# A nanobody against a Methyloversatilis immunity protein

A tryptophan stands out at our site, in a loop flanked by acidic helical residues. It belongs to the target, a contact-dependent growth inhibition system immunity protein from Methyloversatilis. Our binder is a nanobody of 117 residues. All the structures and binding outcomes we discuss come from computation, and none has been measured.

Here is the target: MNDDFPNLGEFLGCYFHQDWPCDDESAIAVVERYLREWPSDEVQVVVKEIGQLLEEAESEENLRTTVMKLGSYYEVGADGLTYRDWLKSVSDRLAAG

And here is the starting nanobody: QVQLQESGGGLVEAGGSLRLSCLGSGLFSSIAIVGWFRQAPGKEREFVASIKMSRGSTNYADSVKGRFTISRDNAKNTVYLQMSSLKPEDTAVYYCAGYQIGYAPVWGQGTQVTVSS

We number each chain sequentially, without an antibody numbering scheme. The tryptophan is the target's Trp38, which initially lies against binder residues Ile33 and Ser50. The nanobody's CDR2 loop faces the target's Asn7, Glu10 and Glu42, while CDR3 runs along Gly13, Cys14, Tyr15 and Gln18. Replacements are always in the binder, and each design is built on and compared with the best so far, which we call the reference.

## 1. S54R and Y99F

Ser54 in CDR2 only grazes the target's Glu10. Tyr99 in CDR3 rests on the target's Cys14 and Tyr15 and hydrogen-bonds to Glu37. With both replaced, predicted binding is much stronger, and this becomes the reference.

Arg54 finds no steady partner. Phe99 gives up the hydrogen bond but adds contact with Trp38, and the binder's Asn59 gains a hydrogen bond to the target's Asp41. A nonpolar ring plausibly suits this aromatic patch, though we cannot credit either replacement alone.

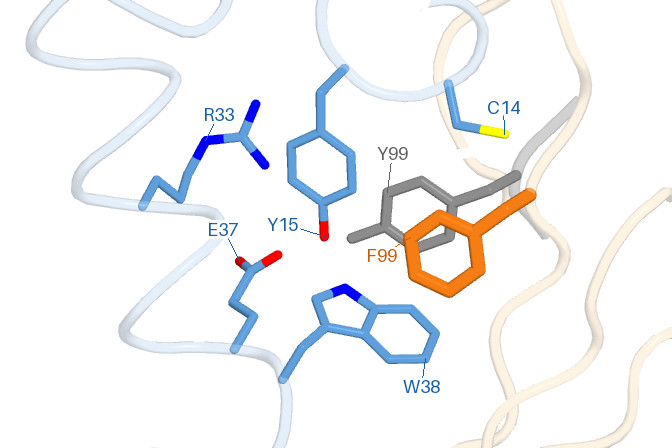
Y99F near the target's Cys14, Tyr15, Glu37 and Trp38, with the old side chain gray, the new one orange and target residues blue. Only one of the repeated predictions is pictured each time, with dashes for its possible hydrogen bonds; the description keeps to bonds found in a majority of the models.

## 2. S57T

Ser57 in CDR2 has no lasting contact with the target. Threonine leaves predicted binding about the same, so we keep the reference. It makes no steady contact either, and its extra methyl group presumably has nothing to engage.

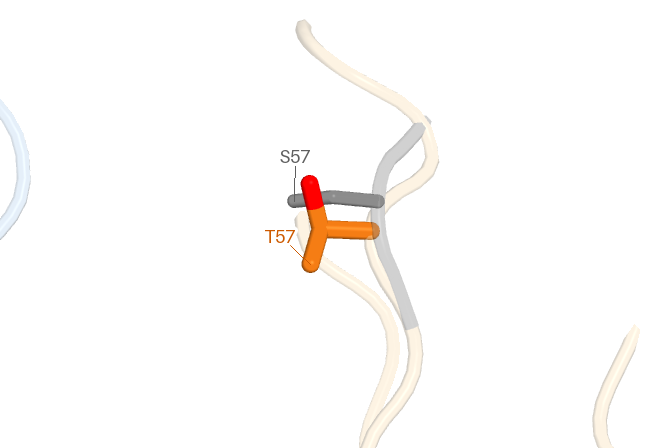
S57T, with no target residue close enough to draw.

## 3. R55T, I101K and A104R

Arg55 in CDR2 touches the target's Pro6, hydrogen-bonds to Asn7 and forms a salt bridge with Glu10. In CDR3, Ile101 lies on the target's Gly13, and Ala104 brushes His17. This design comes out behind in the prediction and is set aside.

Lys101 meets Glu10 and Gly13, Arg104 lies along His17 and pairs with Asp23, and the binder's Arg54 now pairs with Glu10. But Thr55 loses hold of the target, and the binder's Asn59 loses its bond to Asp41. Those losses may outweigh the new salt bridges.

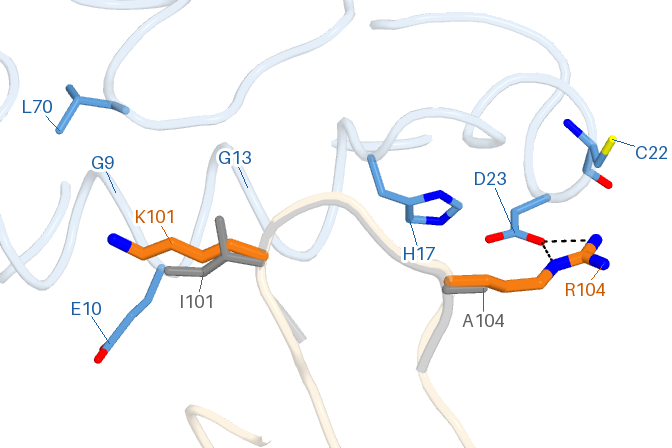
I101K and A104R near the target's Glu10, Gly13, His17 and Asp23.

## 4. N59H

Asn59 in CDR2 hydrogen-bonds to the target's Asp41 and Glu42. Histidine here is predicted to impair binding, so asparagine stays. His59 keeps the bond to Glu42 but loses Asp41, perhaps because a ring fits these neighboring carboxylates less well than a compact amide.

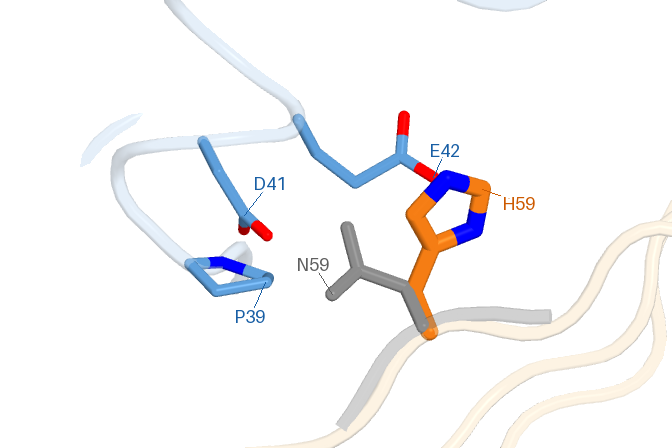
N59H beside the target's Pro39, Asp41 and Glu42.

## 5. K52Y

Lys52 in CDR2 hydrogen-bonds to the target's Asn7 and forms salt bridges with Glu10 and Glu42. Tyrosine is predicted to destabilize the complex severely, and we discard it. The nanobody can no longer be placed reliably. Most likely a bulky, neutral ring cannot substitute for a positive charge between the glutamates.

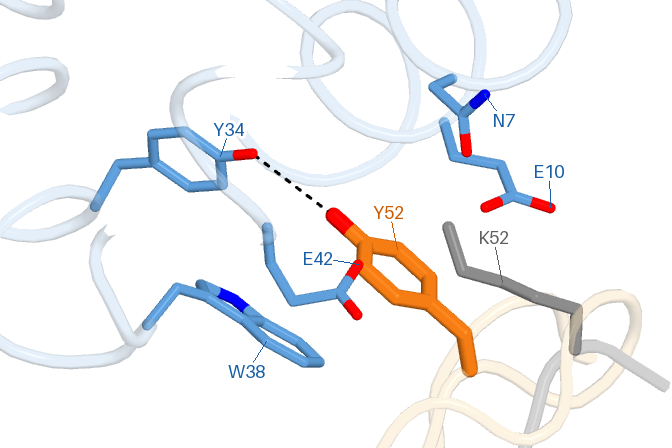
K52Y among the target's Asn7, Glu10, Trp38 and Glu42.

## 6. R55S

We return to Arg55, this time alone, with its contacts to the target's Pro6, Asn7 and Glu10. With serine, predicted binding is far weaker, and the reference stands. Ser55 holds none of those contacts, which suggests that arginine's reach and charge matter here.

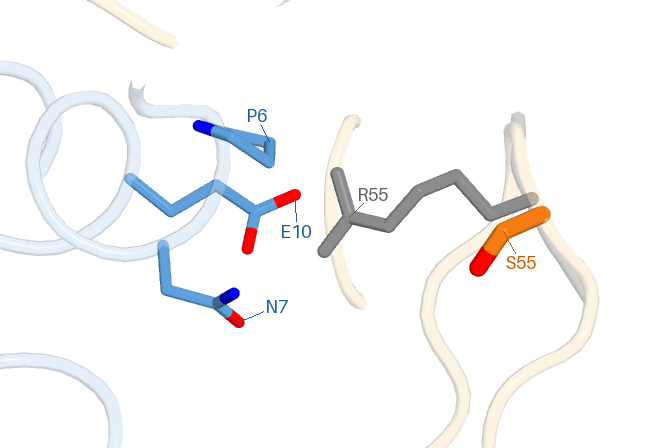
R55S opposite the target's Pro6, Asn7 and Glu10.

## 7. G102L and Y103I

In CDR3, Gly102 makes backbone-to-backbone hydrogen bonds with the target's Gly13 and Gln18, and Tyr103 leans on Gln18. The pair of replacements is predicted to impair binding greatly and is dropped.

No dependable binding arrangement emerges. Leucine may crowd the close approach of the backbones, although the change at 103 could also contribute.

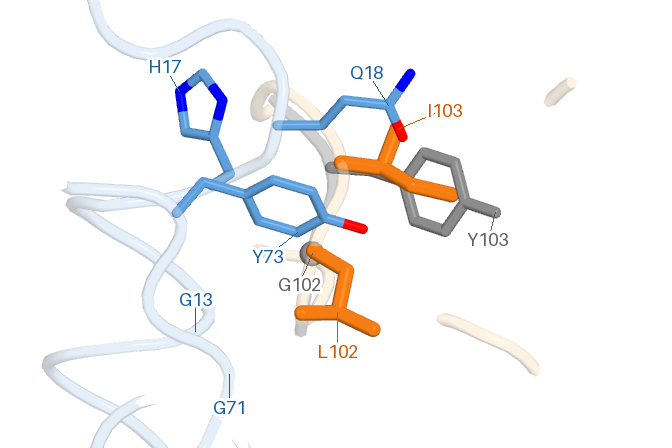
G102L and Y103I near the target's Gly13, His17, Gln18 and Tyr73.

## 8. R55W and P105I

Arg55 engages the target's Pro6, Asn7 and Glu10, whereas Pro105 in CDR3 just skims His17. This design is predicted to bind far more weakly, so neither replacement is kept.

Ile105 reaches the target's Tyr15, but Trp55 makes no steady contact. Bulk alone seems a poor substitute for arginine's charged tip.

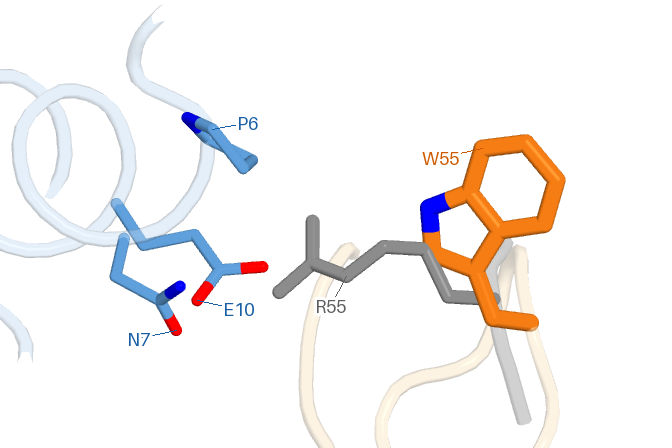
R55W opposite the target's Pro6, Asn7 and Glu10.

## 9. Q100H, Y103H and P105E

All three positions are in CDR3. Gln100 lightly touches the target's Gly13 and Cys14, Tyr103 rests on Gln18, and Pro105 grazes His17. The design falls far behind in the prediction, and we leave it.

Its placement is too uncertain to read contacts from. Glutamate might be unwelcome near an acidic surface, but we cannot tell which replacement is responsible.

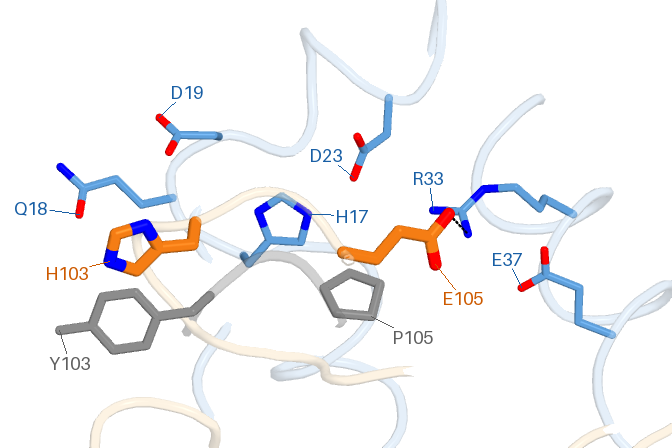
Y103H and P105E near the target's His17, Gln18, Asp19, Asp23 and Glu37.

## 10. G102V

Now we change only Gly102, whose backbone bonds to the target's Gly13 and Gln18. Valine is predicted to destabilize the complex greatly, so glycine remains.

Again there is no trustworthy placement. Glycine probably provides either the clearance or the backbone angles that those hydrogen bonds require.

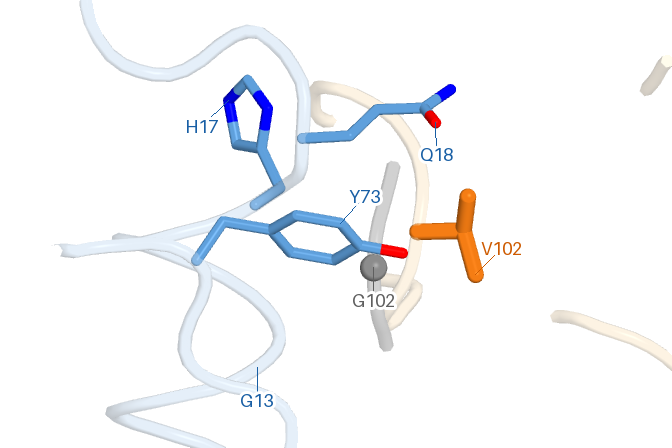
G102V laid onto the earlier design's pose, near the target's Gly13, His17, Gln18 and Tyr73.

## 11. I33N, R55S and N59F

Ile33 in CDR1 lies against the target's Glu10 and Trp38. Arg55 engages Pro6, Asn7 and Glu10, and Asn59 bonds to Asp41 and Glu42. Predicted binding is much weaker with these replacements, and none goes forward.

Asn33 hydrogen-bonds to Glu10 and Glu42 but leaves Trp38. The binder's Ala32 now touches Glu10, and its Ser50 bonds to Glu42. However, Ser55 disengages and Phe59 merely lies against the acids. R55S is costly by itself and could explain much of this.

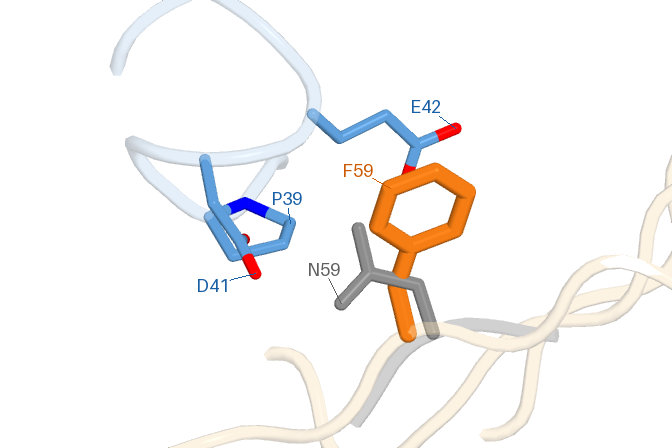
N59F beside the target's Pro39, Asp41 and Glu42.

## 12. Q100N and G102E

Gln100 brushes the target's Gly13 and Cys14, while Gly102 bonds to the backbone of Gly13 and Gln18. These replacements are predicted to impair binding sharply, leaving the reference in place.

The nanobody's position is again unresolved. Q100N is not tested alone, but leucine, valine and glutamate at 102 all accompany this result, pointing to a need for glycine.

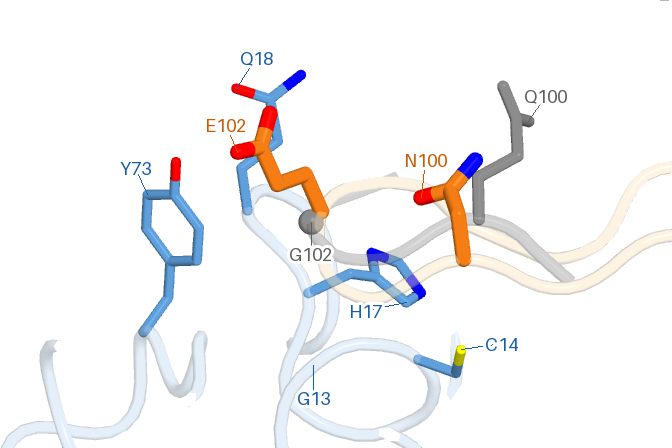
G102E and Q100N laid onto the earlier design's pose, near the target's Gly13, Cys14, His17 and Gln18.

## 13. I33L and N59W

Ile33 contacts the target's Glu10 and Trp38, and Asn59 bonds to Asp41 and Glu42. The design comes out far behind in the prediction and is not kept.

Leu33 preserves its neighbors, while Trp59 touches the acids without hydrogen-bonding to them. The binder's Ser50 gains a bond to Glu42, but its Arg55 loses the one to Asn7. As with histidine and phenylalanine, a ring at 59 looks ill suited.

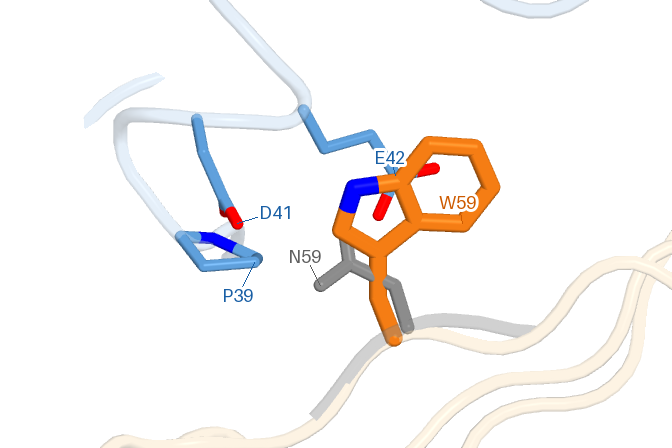
N59W beside the target's Pro39, Asp41 and Glu42.

## 14. A32L, I101K and A104R

Ala32 in CDR1 has no steady partner, Ile101 sits on the target's Gly13, and Ala104 skims His17. This combination is predicted to bind more tightly and becomes the reference.

Leu32 grazes Glu10 and Cys14. Lys101 stretches over Gly9 and Gly13 to hydrogen-bond with the backbone of Leu70, and Arg104 lies on His17 and forms a salt bridge with Asp23. Long, basic side chains plausibly suit these partners. Both also appear in design 3, which suggests that losing Arg55 masks their value there, though Leu32 may contribute here.

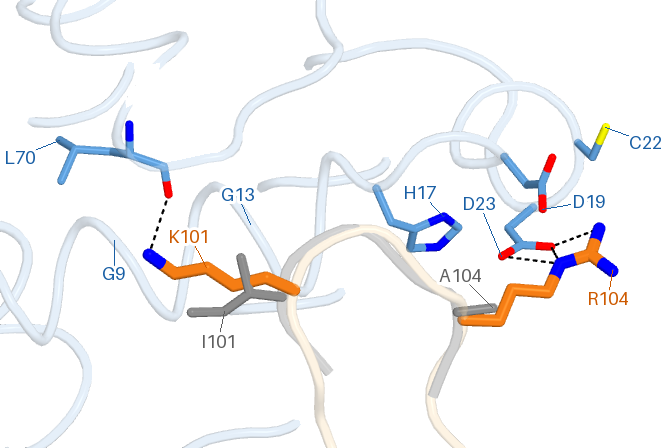
I101K and A104R near the target's Gly9, Gly13, His17, Asp23 and Leu70.

## 15. K52N and R104H

Lys52 engages the target's Asn7, Glu10 and Glu42, while Arg104 touches His17 and pairs with Asp23. Replacing both is predicted to destabilize the complex, so we retain them.

Asn52 hydrogen-bonds only to Glu42, and His104 stays on His17 with a hydrogen bond to Asp23. Nearby contacts shift too, and the framework's Arg45 loses a salt bridge with the target's Glu37. Neutral hydrogen bonds apparently do not make up for the lost charge pairs.

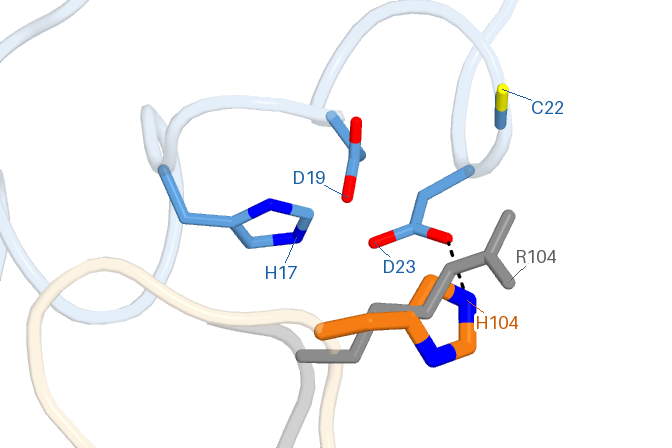
R104H near the target's His17, Asp19, Cys22 and Asp23.

## 16. N59S and Y103S

Asn59 bonds to the target's Asp41 and Glu42, and Tyr103 leans on Gln18. With serine at both, predicted binding is essentially unchanged, and the reference stays.

Ser59 still bonds to Asp41 and touches Glu42, while Ser103 only brushes Cys14 and His17. A small polar residue may suffice at 59, and the ring at 103 seems dispensable, unless the two effects cancel.

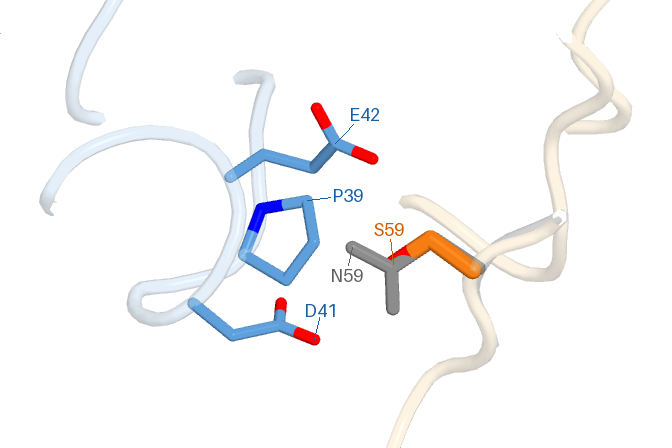
N59S beside the target's Pro39, Asp41 and Glu42.

## 17. I33V, K101R and Y103S

Ile33 touches the target's Glu10 and Trp38, Lys101 crosses Gly9 and Gly13 to bond with Leu70, and Tyr103 rests on Gln18. This design is predicted to bind more weakly and is set aside.

Val33 keeps its partners. Arg101 retains the Leu70 bond but shifts toward Gly71, and Ser103 only grazes Cys14, His17 and Gln18. Several contacts may each be a little looser, with no single clear cause.

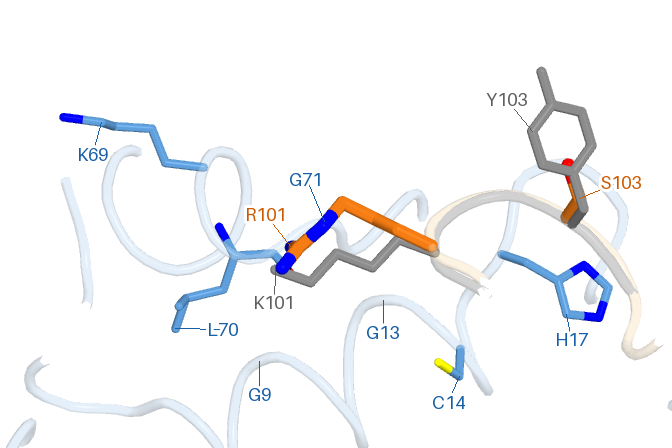
K101R and Y103S near the target's Gly9, Gly13, His17, Leu70 and Gly71.

## 18. P105S

In the current reference, Pro105 has no steady contact with the target. Serine is predicted to improve binding, giving us a new reference.

Ser105 has no steady contact either, so the contacts do not explain the gain. Removing proline's constraint might let CDR3 settle better, but that is conjecture.

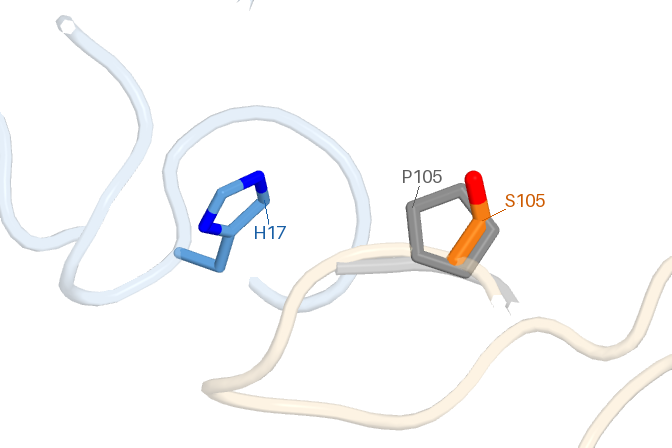
P105S near the target's His17.

## 19. F99L and R104A

Phe99 nestles against the target's Cys14, Tyr15 and Trp38. Arg104 lies along His17 and Asp19 and pairs with Asp23. With both shortened, predicted binding is far weaker, and we keep the reference.

Leu99 no longer reaches Trp38, and Ala104 only skims His17. The binder's Asn59 also loses its bonds to Asp41 and Glu42, and its Lys101 loses the bond to Leu70. The disturbance seems to spread across the interface, though we cannot divide it between the replacements.

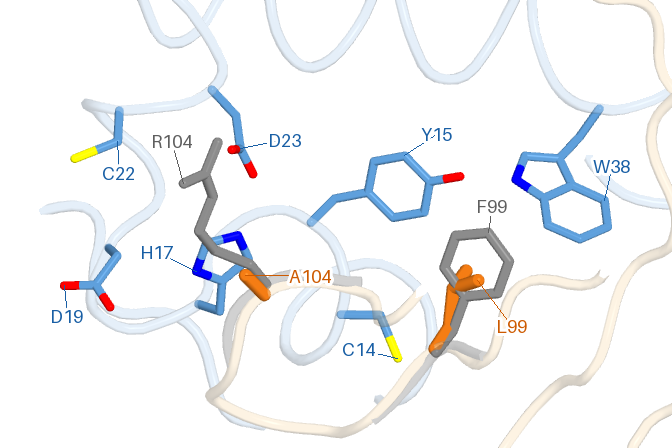
F99L and R104A near the target's Cys14, Tyr15, His17, Asp23 and Trp38.

## What this target wants

The best overall is design 18, which carries A32L, S54R, Y99F, I101K, A104R and P105S. It is predicted to bind much more tightly than the starting nanobody, with a confidently modelled interface.

Its sequence is: QVQLQESGGGLVEAGGSLRLSCLGSGLFSSILIVGWFRQAPGKEREFVASIKMRRGSTNYADSVKGRFTISRDNAKNTVYLQMSSLKPEDTAVYYCAGFQKGYRSVWGQGTQVTVSS

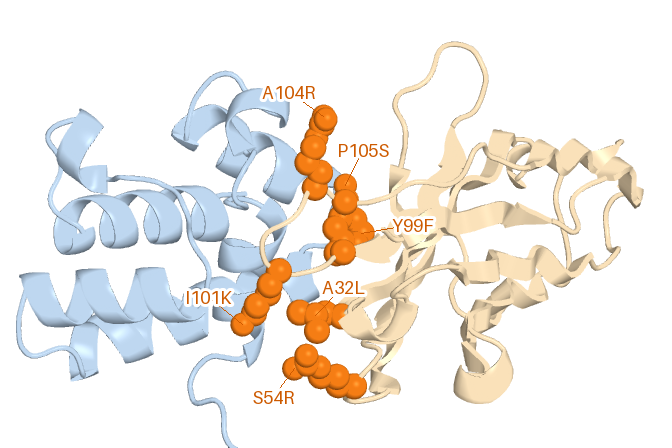
The final complex, with the target pale blue, the binder pale orange and side chains that differ from the start as orange spheres.

The predictions favor long, positive side chains facing the target's acids. Binder Lys52 pairs with Glu10 and Glu42, Arg55 with Glu10, Arg104 with Asp23, and framework Arg45 with Glu37. Single replacements support Lys52 and Arg55 most directly.

Around the target's Trp38, the favored design offers nonpolar side chains, with Ile33, Phe47 and Phe99 from the binder. Position 59 appears to need a small hydrogen-bonding residue, asparagine or perhaps serine. In CDR3, the predictions favor glycine at 102 for backbone pairing, lysine at 101 to reach the target's Leu70, and serine over proline at 105. Position 57, and possibly 103, allows some latitude.

What the predictions advise against is removing the charge at 52 or 55, putting a ring at 59, or adding a side chain at 102.